Researcher: The binder covers a surface made mostly of strands, with aromatic and arginine side chains among small polar ones. The target is a DUF317 domain-containing protein from Geodermatophilus: MTSWWRRYDEPRQVEVRHDDGRWIPGLASGWTFAEGGWRCHVTYTAAVGSTFLRAVDPDHVREIAPRSARCGAP

The starting binder is a nanobody: QVQLQESGGGLVQPGGSLRLSCAASGSISSIFSMGWYRQAPGKQRELVAAIIFGDRTVYADSVKGRFTISRDNAKNTVYLQMNSLKPEDTAVYYCTAFSVRDDRYYWGQGTQVTVSS

Here is the predicted structure of the unmutated complex.
Amino acid sequence: MTSWWRRYDEPRQVEVRHDDGRWIPGLASGWTFAEGGWRCHVTYTAAVGSTFLRAVDPDHVREIAPRSARCGAP
Amino acid sequence: QVQLQESGGGLVQPGGSLRLSCAASGSISSIFSMGWYRQAPGKQRELVAAIIFGDRTVYADSVKGRFTISRDNAKNTVYLQMNSLKPEDTAVYYCTAFSVRDDRYYWGQGTQVTVSS
Repeated sequence: MTSWWRRYDEPRQVEVRHDDGRWIPGLASGWTFAEGGWRCHVTYTAAVGSTFLRAVDPDHVREIAPRSARCGAP
Repeated sequence: QVQLQESGGGLVQPGGSLRLSCAASGSISSIFSMGWYRQAPGKQRELVAAIIFGDRTVYADSVKGRFTISRDNAKNTVYLQMNSLKPEDTAVYYCTAFSVRDDRYYWGQGTQVTVSS
């Protein structure tokens, strides 16, 4: 079995879905992939003194996009 | 599958220093990241520092400039050098590691750090 990763050259600004359902601004460092799928590695602060580093599903992270722009695939 | 063993905690005076160690054993070939969280009484567990993607470091704002995380890849061990310790740093410090293969974080049992005059 082969595991893959891709690290962004610079962390990207994203929103992360926290355990309580809120979408919270954070930084994505990159992705890991194994047989079970992709995980995005994100750092975010949910409240003062509540900072997390987590590996999240793709549907729990999204890029911060311009309001008026149609989403483009990368 | 992965076992994490912390050491180096203790009692120190404000302004003092401690060095925590965490050794990983077991199925360590898929360990992607290692790092430290801490939890003070009555508070949620919070990230302190981590090494991810081989060599990228992450620090909580409250410890930047005072704490340094490092890793000895040959020993699968991470260290947390804690300088200029403050009473606010008092907490149980937990080592953590993410395994890509197991798709989960592993946690140590924790080591107590107490900063008191």

Modeller: All structures and binding effects here are computed predictions, not measurements. Numbering runs sequentially along each chain rather than following an antibody scheme. Mutations are always in the binder, and each design builds on the running best, initially the starting nanobody.

Researcher: Take F32Y, F98I and D103G. In CDR1, F32 touches target W5, T32 and H41. In CDR3, F98 rests on target H41 and A55, and D103 forms a salt bridge with target R39.

Modeller: Predicted affinity is far lower, with no reliable placement on the target. Losing a ring and a charge pair could both matter, but the mutations cannot be judged separately.

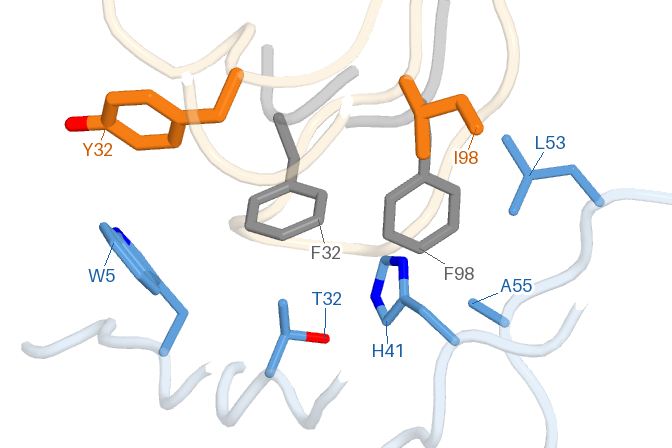
F32Y and F98I beside target W5, T32, H41 and A55, with old side chains gray, new ones orange and target residues blue. These views use one predicted model apiece and draw its polar contacts as dashes; the description keeps to bonds found in a majority of the models.

Researcher: What about F32R, D55Y and Y105E? F32 lies against target W5, and D55 in CDR2 pairs with target R7. Y105 in CDR3 touches target R54 and hydrogen-bonds to target L53's backbone.

Modeller: The combination is predicted to be severely damaging, and no convincing complex emerges. Trading two rings for charges while removing a salt bridge offers several possible causes.

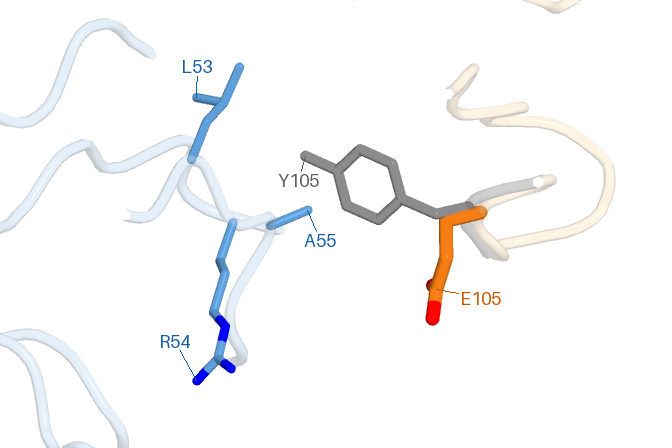
Y105E near target L53, R54 and A55.

Researcher: And A50K with D103G? A50 in CDR2 only grazes target L53, while D103 pairs with target R39.

Modeller: This design is predicted to bind much more weakly, with an uncertain position. Lysine may not fit alanine's space, and glycine cannot replace the lost charge.

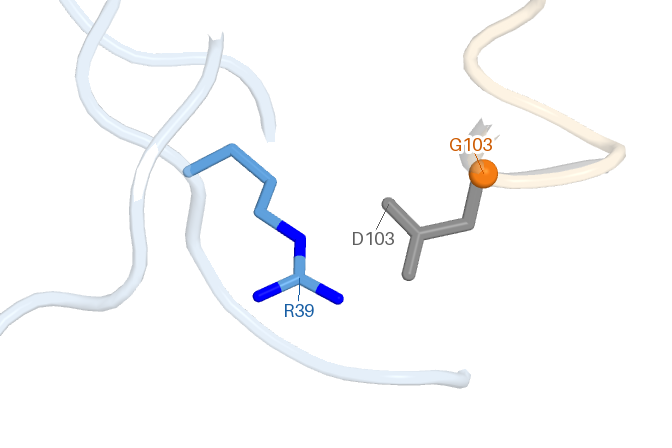
D103G beside target R39.

Researcher: Consider R56F and R101K. R56 in CDR2 lies against target R7, a like charge, and hydrogen-bonds to the backbone of target Y8 and S29. R101 in CDR3 has no lasting contact.

Modeller: The pair is predicted to be advantageous and becomes the running best. F56 packs against target P11 and S29, while K101 makes no persistent contact. Relief of charge repulsion probably outweighs the lost hydrogen bonds, although R56F is not isolated.

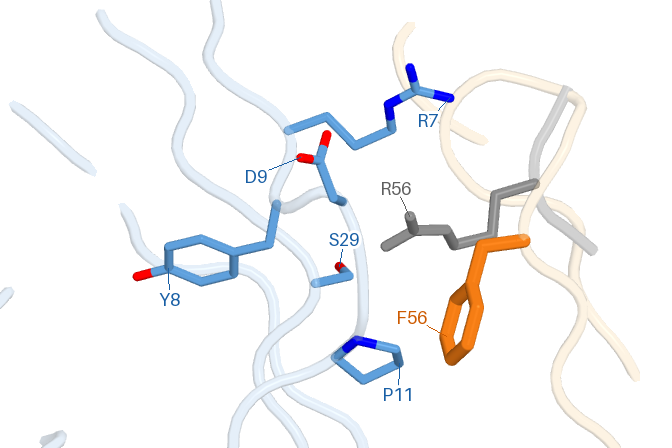
R56F among target R7, Y8, P11 and S29.

Researcher: What happens with F32Y and F53L? F32 touches target W5, T32 and H41, and F53 in CDR2 now leans on target W5.

Modeller: Predicted affinity is higher, so both carry forward. Y32 keeps the ring's contacts and adds hydrogen bonds to target S29 and the backbone of target G30. L53 touches target W5 and R7, with a backbone hydrogen bond to the latter. Either mutation's added bonds could explain the gain.

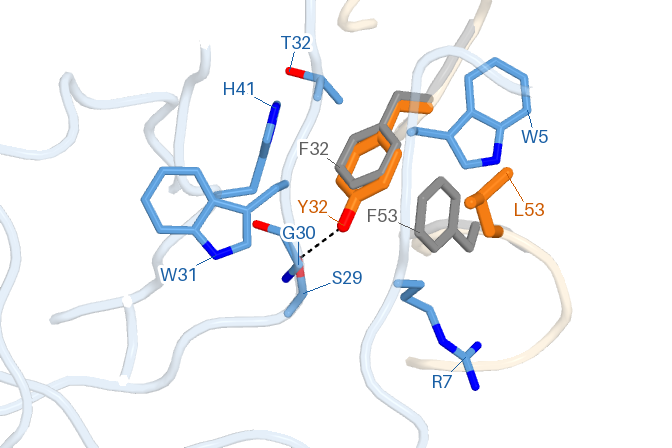
F32Y and F53L with target W5, R7, S29 and G30.

Researcher: How about I52N, F98L and D103A? I52 in CDR2 touches target R7 and S29, F98 covers target T32, H41 and A55, and D103 meets target A34 and R39.

Modeller: Predicted affinity falls sharply, and no trustworthy arrangement remains. Weaker nonpolar packing and the missing salt bridge may both contribute.

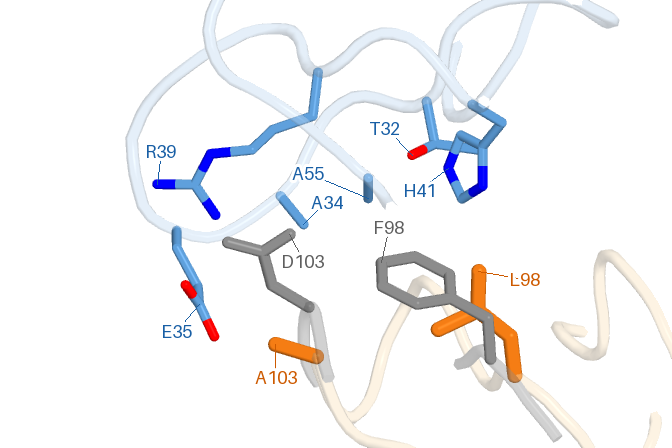
D103A and F98L near target T32, R39, H41 and A55.

Researcher: Take Y32M with D103Y. Y32 packs and hydrogen-bonds beside target W5 and S29, and D103 pairs with target R39.

Modeller: These are predicted to be highly damaging, leaving the binding geometry unresolved. Methionine lacks the flat ring and tyrosine the negative charge, so either could be responsible.

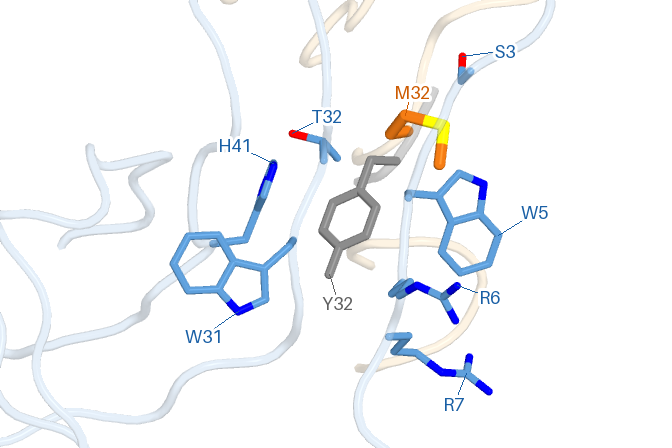
Y32M beside target W5, T32 and H41.

Researcher: What of I52E and F98T? I52 rests on target R7 and S29, and F98 on target T32, H41 and A55.

Modeller: The design is predicted to bind far more weakly, without a dependable fit. D103 is intact, so making these packing residues polar appears costly enough, even with an acid near target R7.

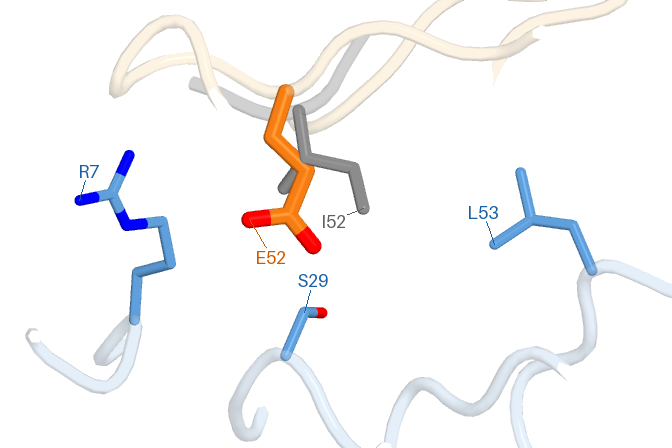
I52E near target R7, S29 and L53.

Researcher: Consider Y32F, F56M and Y105R. Y32 hydrogen-bonds to target S29 and G30, F56 touches target R7, P11 and S29, and Y105 lies on target L53 and R54.

Modeller: Predicted affinity is much lower, and the complex is poorly defined. Earlier designs accommodate F32, so I suspect the other mutations, particularly an arginine placed beside target R54.

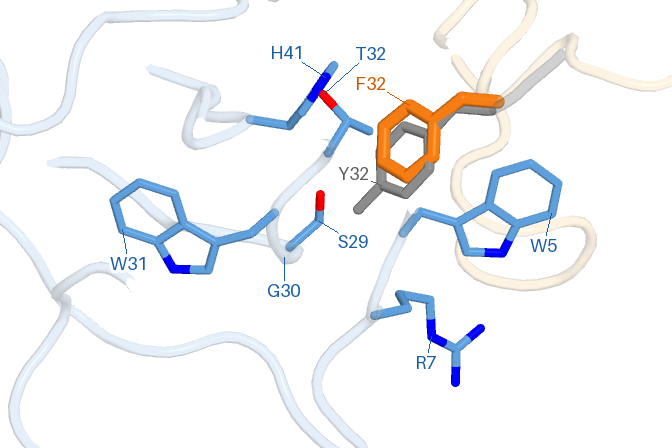
Y32F with target W5, S29, G30 and H41.

Researcher: And Y32R, L53F and Y105T? Y32 and binder L53 both touch target W5, while Y105 hydrogen-bonds to target L53's backbone.

Modeller: A large loss of affinity is predicted, with no credible binding mode. F53 restores a starting residue, which makes the two lost tyrosines likelier causes.

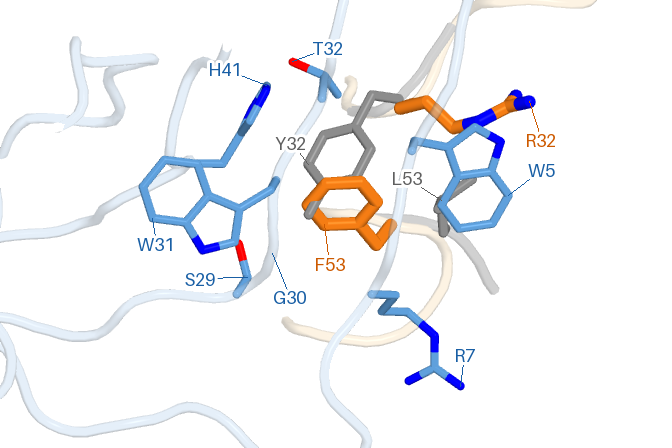
Y32R and L53F around target W5, R7 and H41.

Researcher: What about S30R with Y32R? S30 in CDR1 has no regular partner, whereas Y32 sits against target W5, T32 and H41.

Modeller: The pair is predicted to be very damaging, and the nanobody has no clear placement. Removing a ring and adding two positive charges near target R7 plausibly explains this.

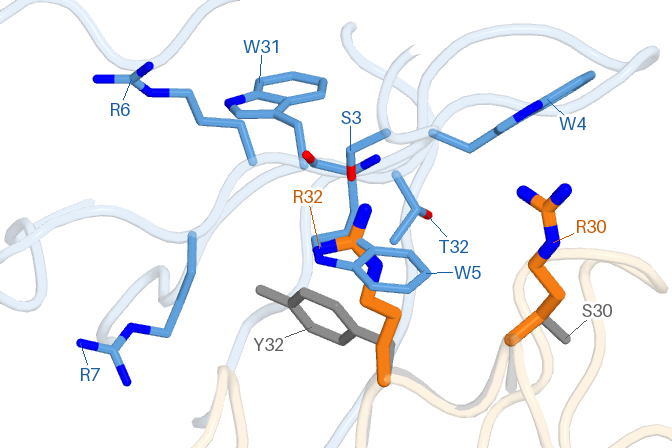
Y32R and S30R near target S3, W5 and R7.

Researcher: Take V58A and D103F. V58 in CDR2 touches target T43, and D103 contacts target A34 and R39.

Modeller: Predicted affinity drops steeply. The nanobody sits differently, with A58 against target F33 and F103 among target Y8, V14, W31 and their neighbours. That new packing apparently cannot replace the original interface and its salt bridge.

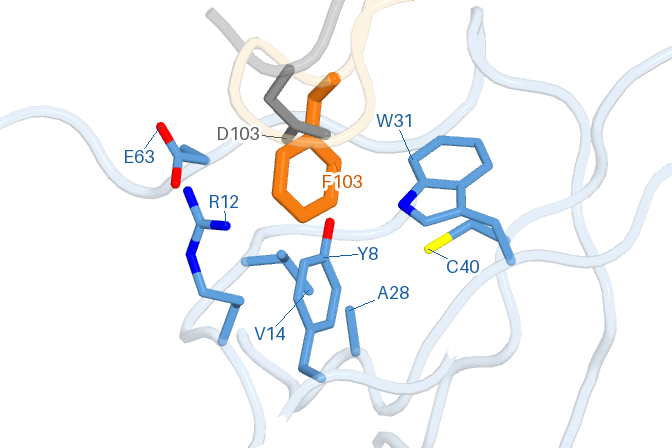
D103F with target Y8, R12, V14 and W31.

Researcher: How do A50R and D103M fare? A50 just brushes target L53, and D103 pairs with target R39.

Modeller: The design is predicted to bind much more weakly, and its orientation is uncertain. As with A50K and D103G, crowding and a lost charge pair are both possible and cannot be separated.

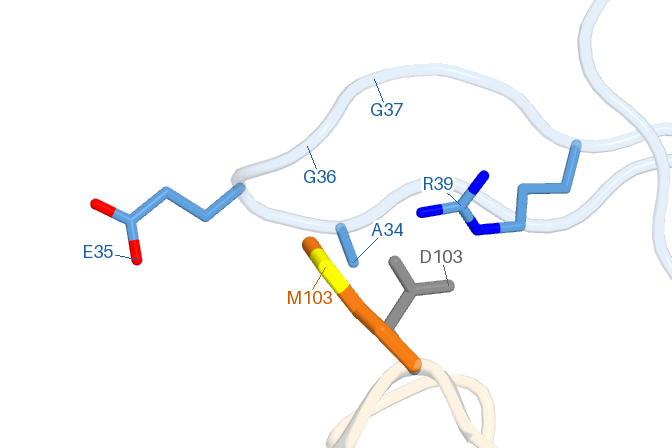
D103M beside target A34, E35 and R39.

Researcher: Consider Y32I, L53N and V58N. Y32 touches target W5, T32 and H41, binder L53 meets target W5 and R7, and V58 rests on target T43.

Modeller: Together they are predicted to be strongly damaging. I32 retains only target W5, N53 scarcely reaches its partners, and Y105 loses its hydrogen bond. N58 gains one to target T43, seemingly too little to offset the lost packing.

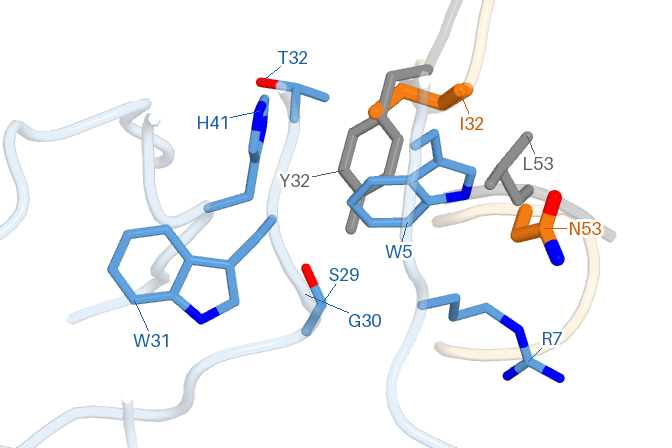
Y32I and L53N near target W5, R7, T32 and H41.

Researcher: What about S30E, Y32F and L53D? S30 has no steady partner, Y32 hydrogen-bonds to target S29 and G30, and binder L53 touches target W5 and R7.

Modeller: This design is predicted to bind more tightly and becomes the running best. E30 hydrogen-bonds to target S3 and touches target W5. D53 hydrogen-bonds to that tryptophan and forms a salt bridge with target R7. F32 keeps the ring's packing, so the acids probably more than repay the lost hydroxyl.

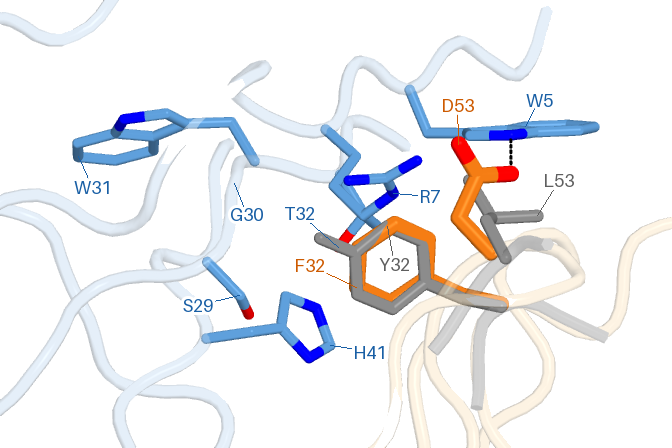
Y32F and L53D with target W5, R7, T32 and H41.

Researcher: And I52N with F98W? I52 touches target R7, S29 and L53, and F98 covers target T32, H41 and A55.

Modeller: Predicted affinity is lower. N52 hardly meets the target, and W98 exchanges target T32 for R39. Framework L47 loses its backbone hydrogen bond to target T51, suggesting a disturbed fit. Keeping a ring at binder position 98 may limit the damage.

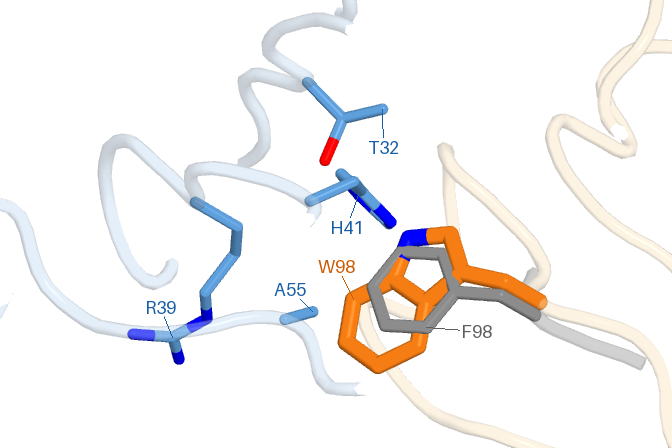
F98W near target T32, R39, H41 and A55.

Researcher: Which design is best overall, and what does this target want?

Modeller: The best carries S30E, F53D, R56F and R101K relative to the start, with a confidently modelled interface and far higher predicted affinity: QVQLQESGGGLVQPGGSLRLSCAASGSISEIFSMGWYRQAPGKQRELVAAIIDGDFTVYADSVKGRFTISRDNAKNTVYLQMNSLKPEDTAVYYCTAFSVKDDRYYWGQGTQVTVSS

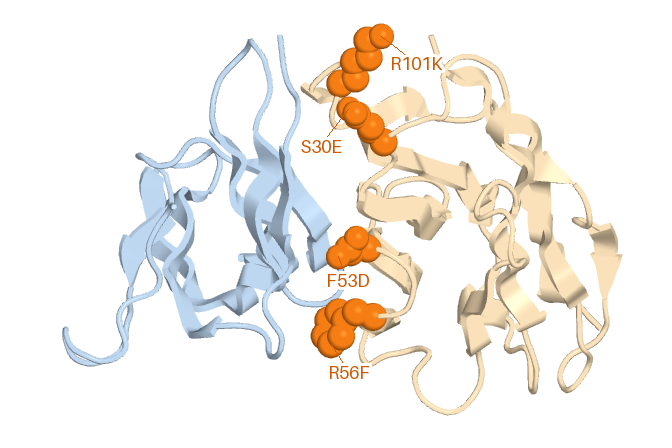
The final complex, with the target pale blue, the binder pale orange and changed side chains as orange spheres.

Modeller: The predictions favor acids facing the target's arginines: D53 and D55 at target R7, and D103 at target R39. Binder E30 adds a hydrogen bond to target S3. They also favor rings at binder positions 32 and 98, covering target W5, T32, H41 and A55, with nonpolar I52 and F56 beside target R7. Binder Y37, L47 and Y105 hydrogen-bond to the target's backbone at T51 and L53.

Avoid positive charges near target R7, long basic side chains at binder position 50, and replacing I52, F98, D103 or Y105. Every design changing those four fares worse in the predictions, though always with other mutations present, so each residue's importance remains an inference.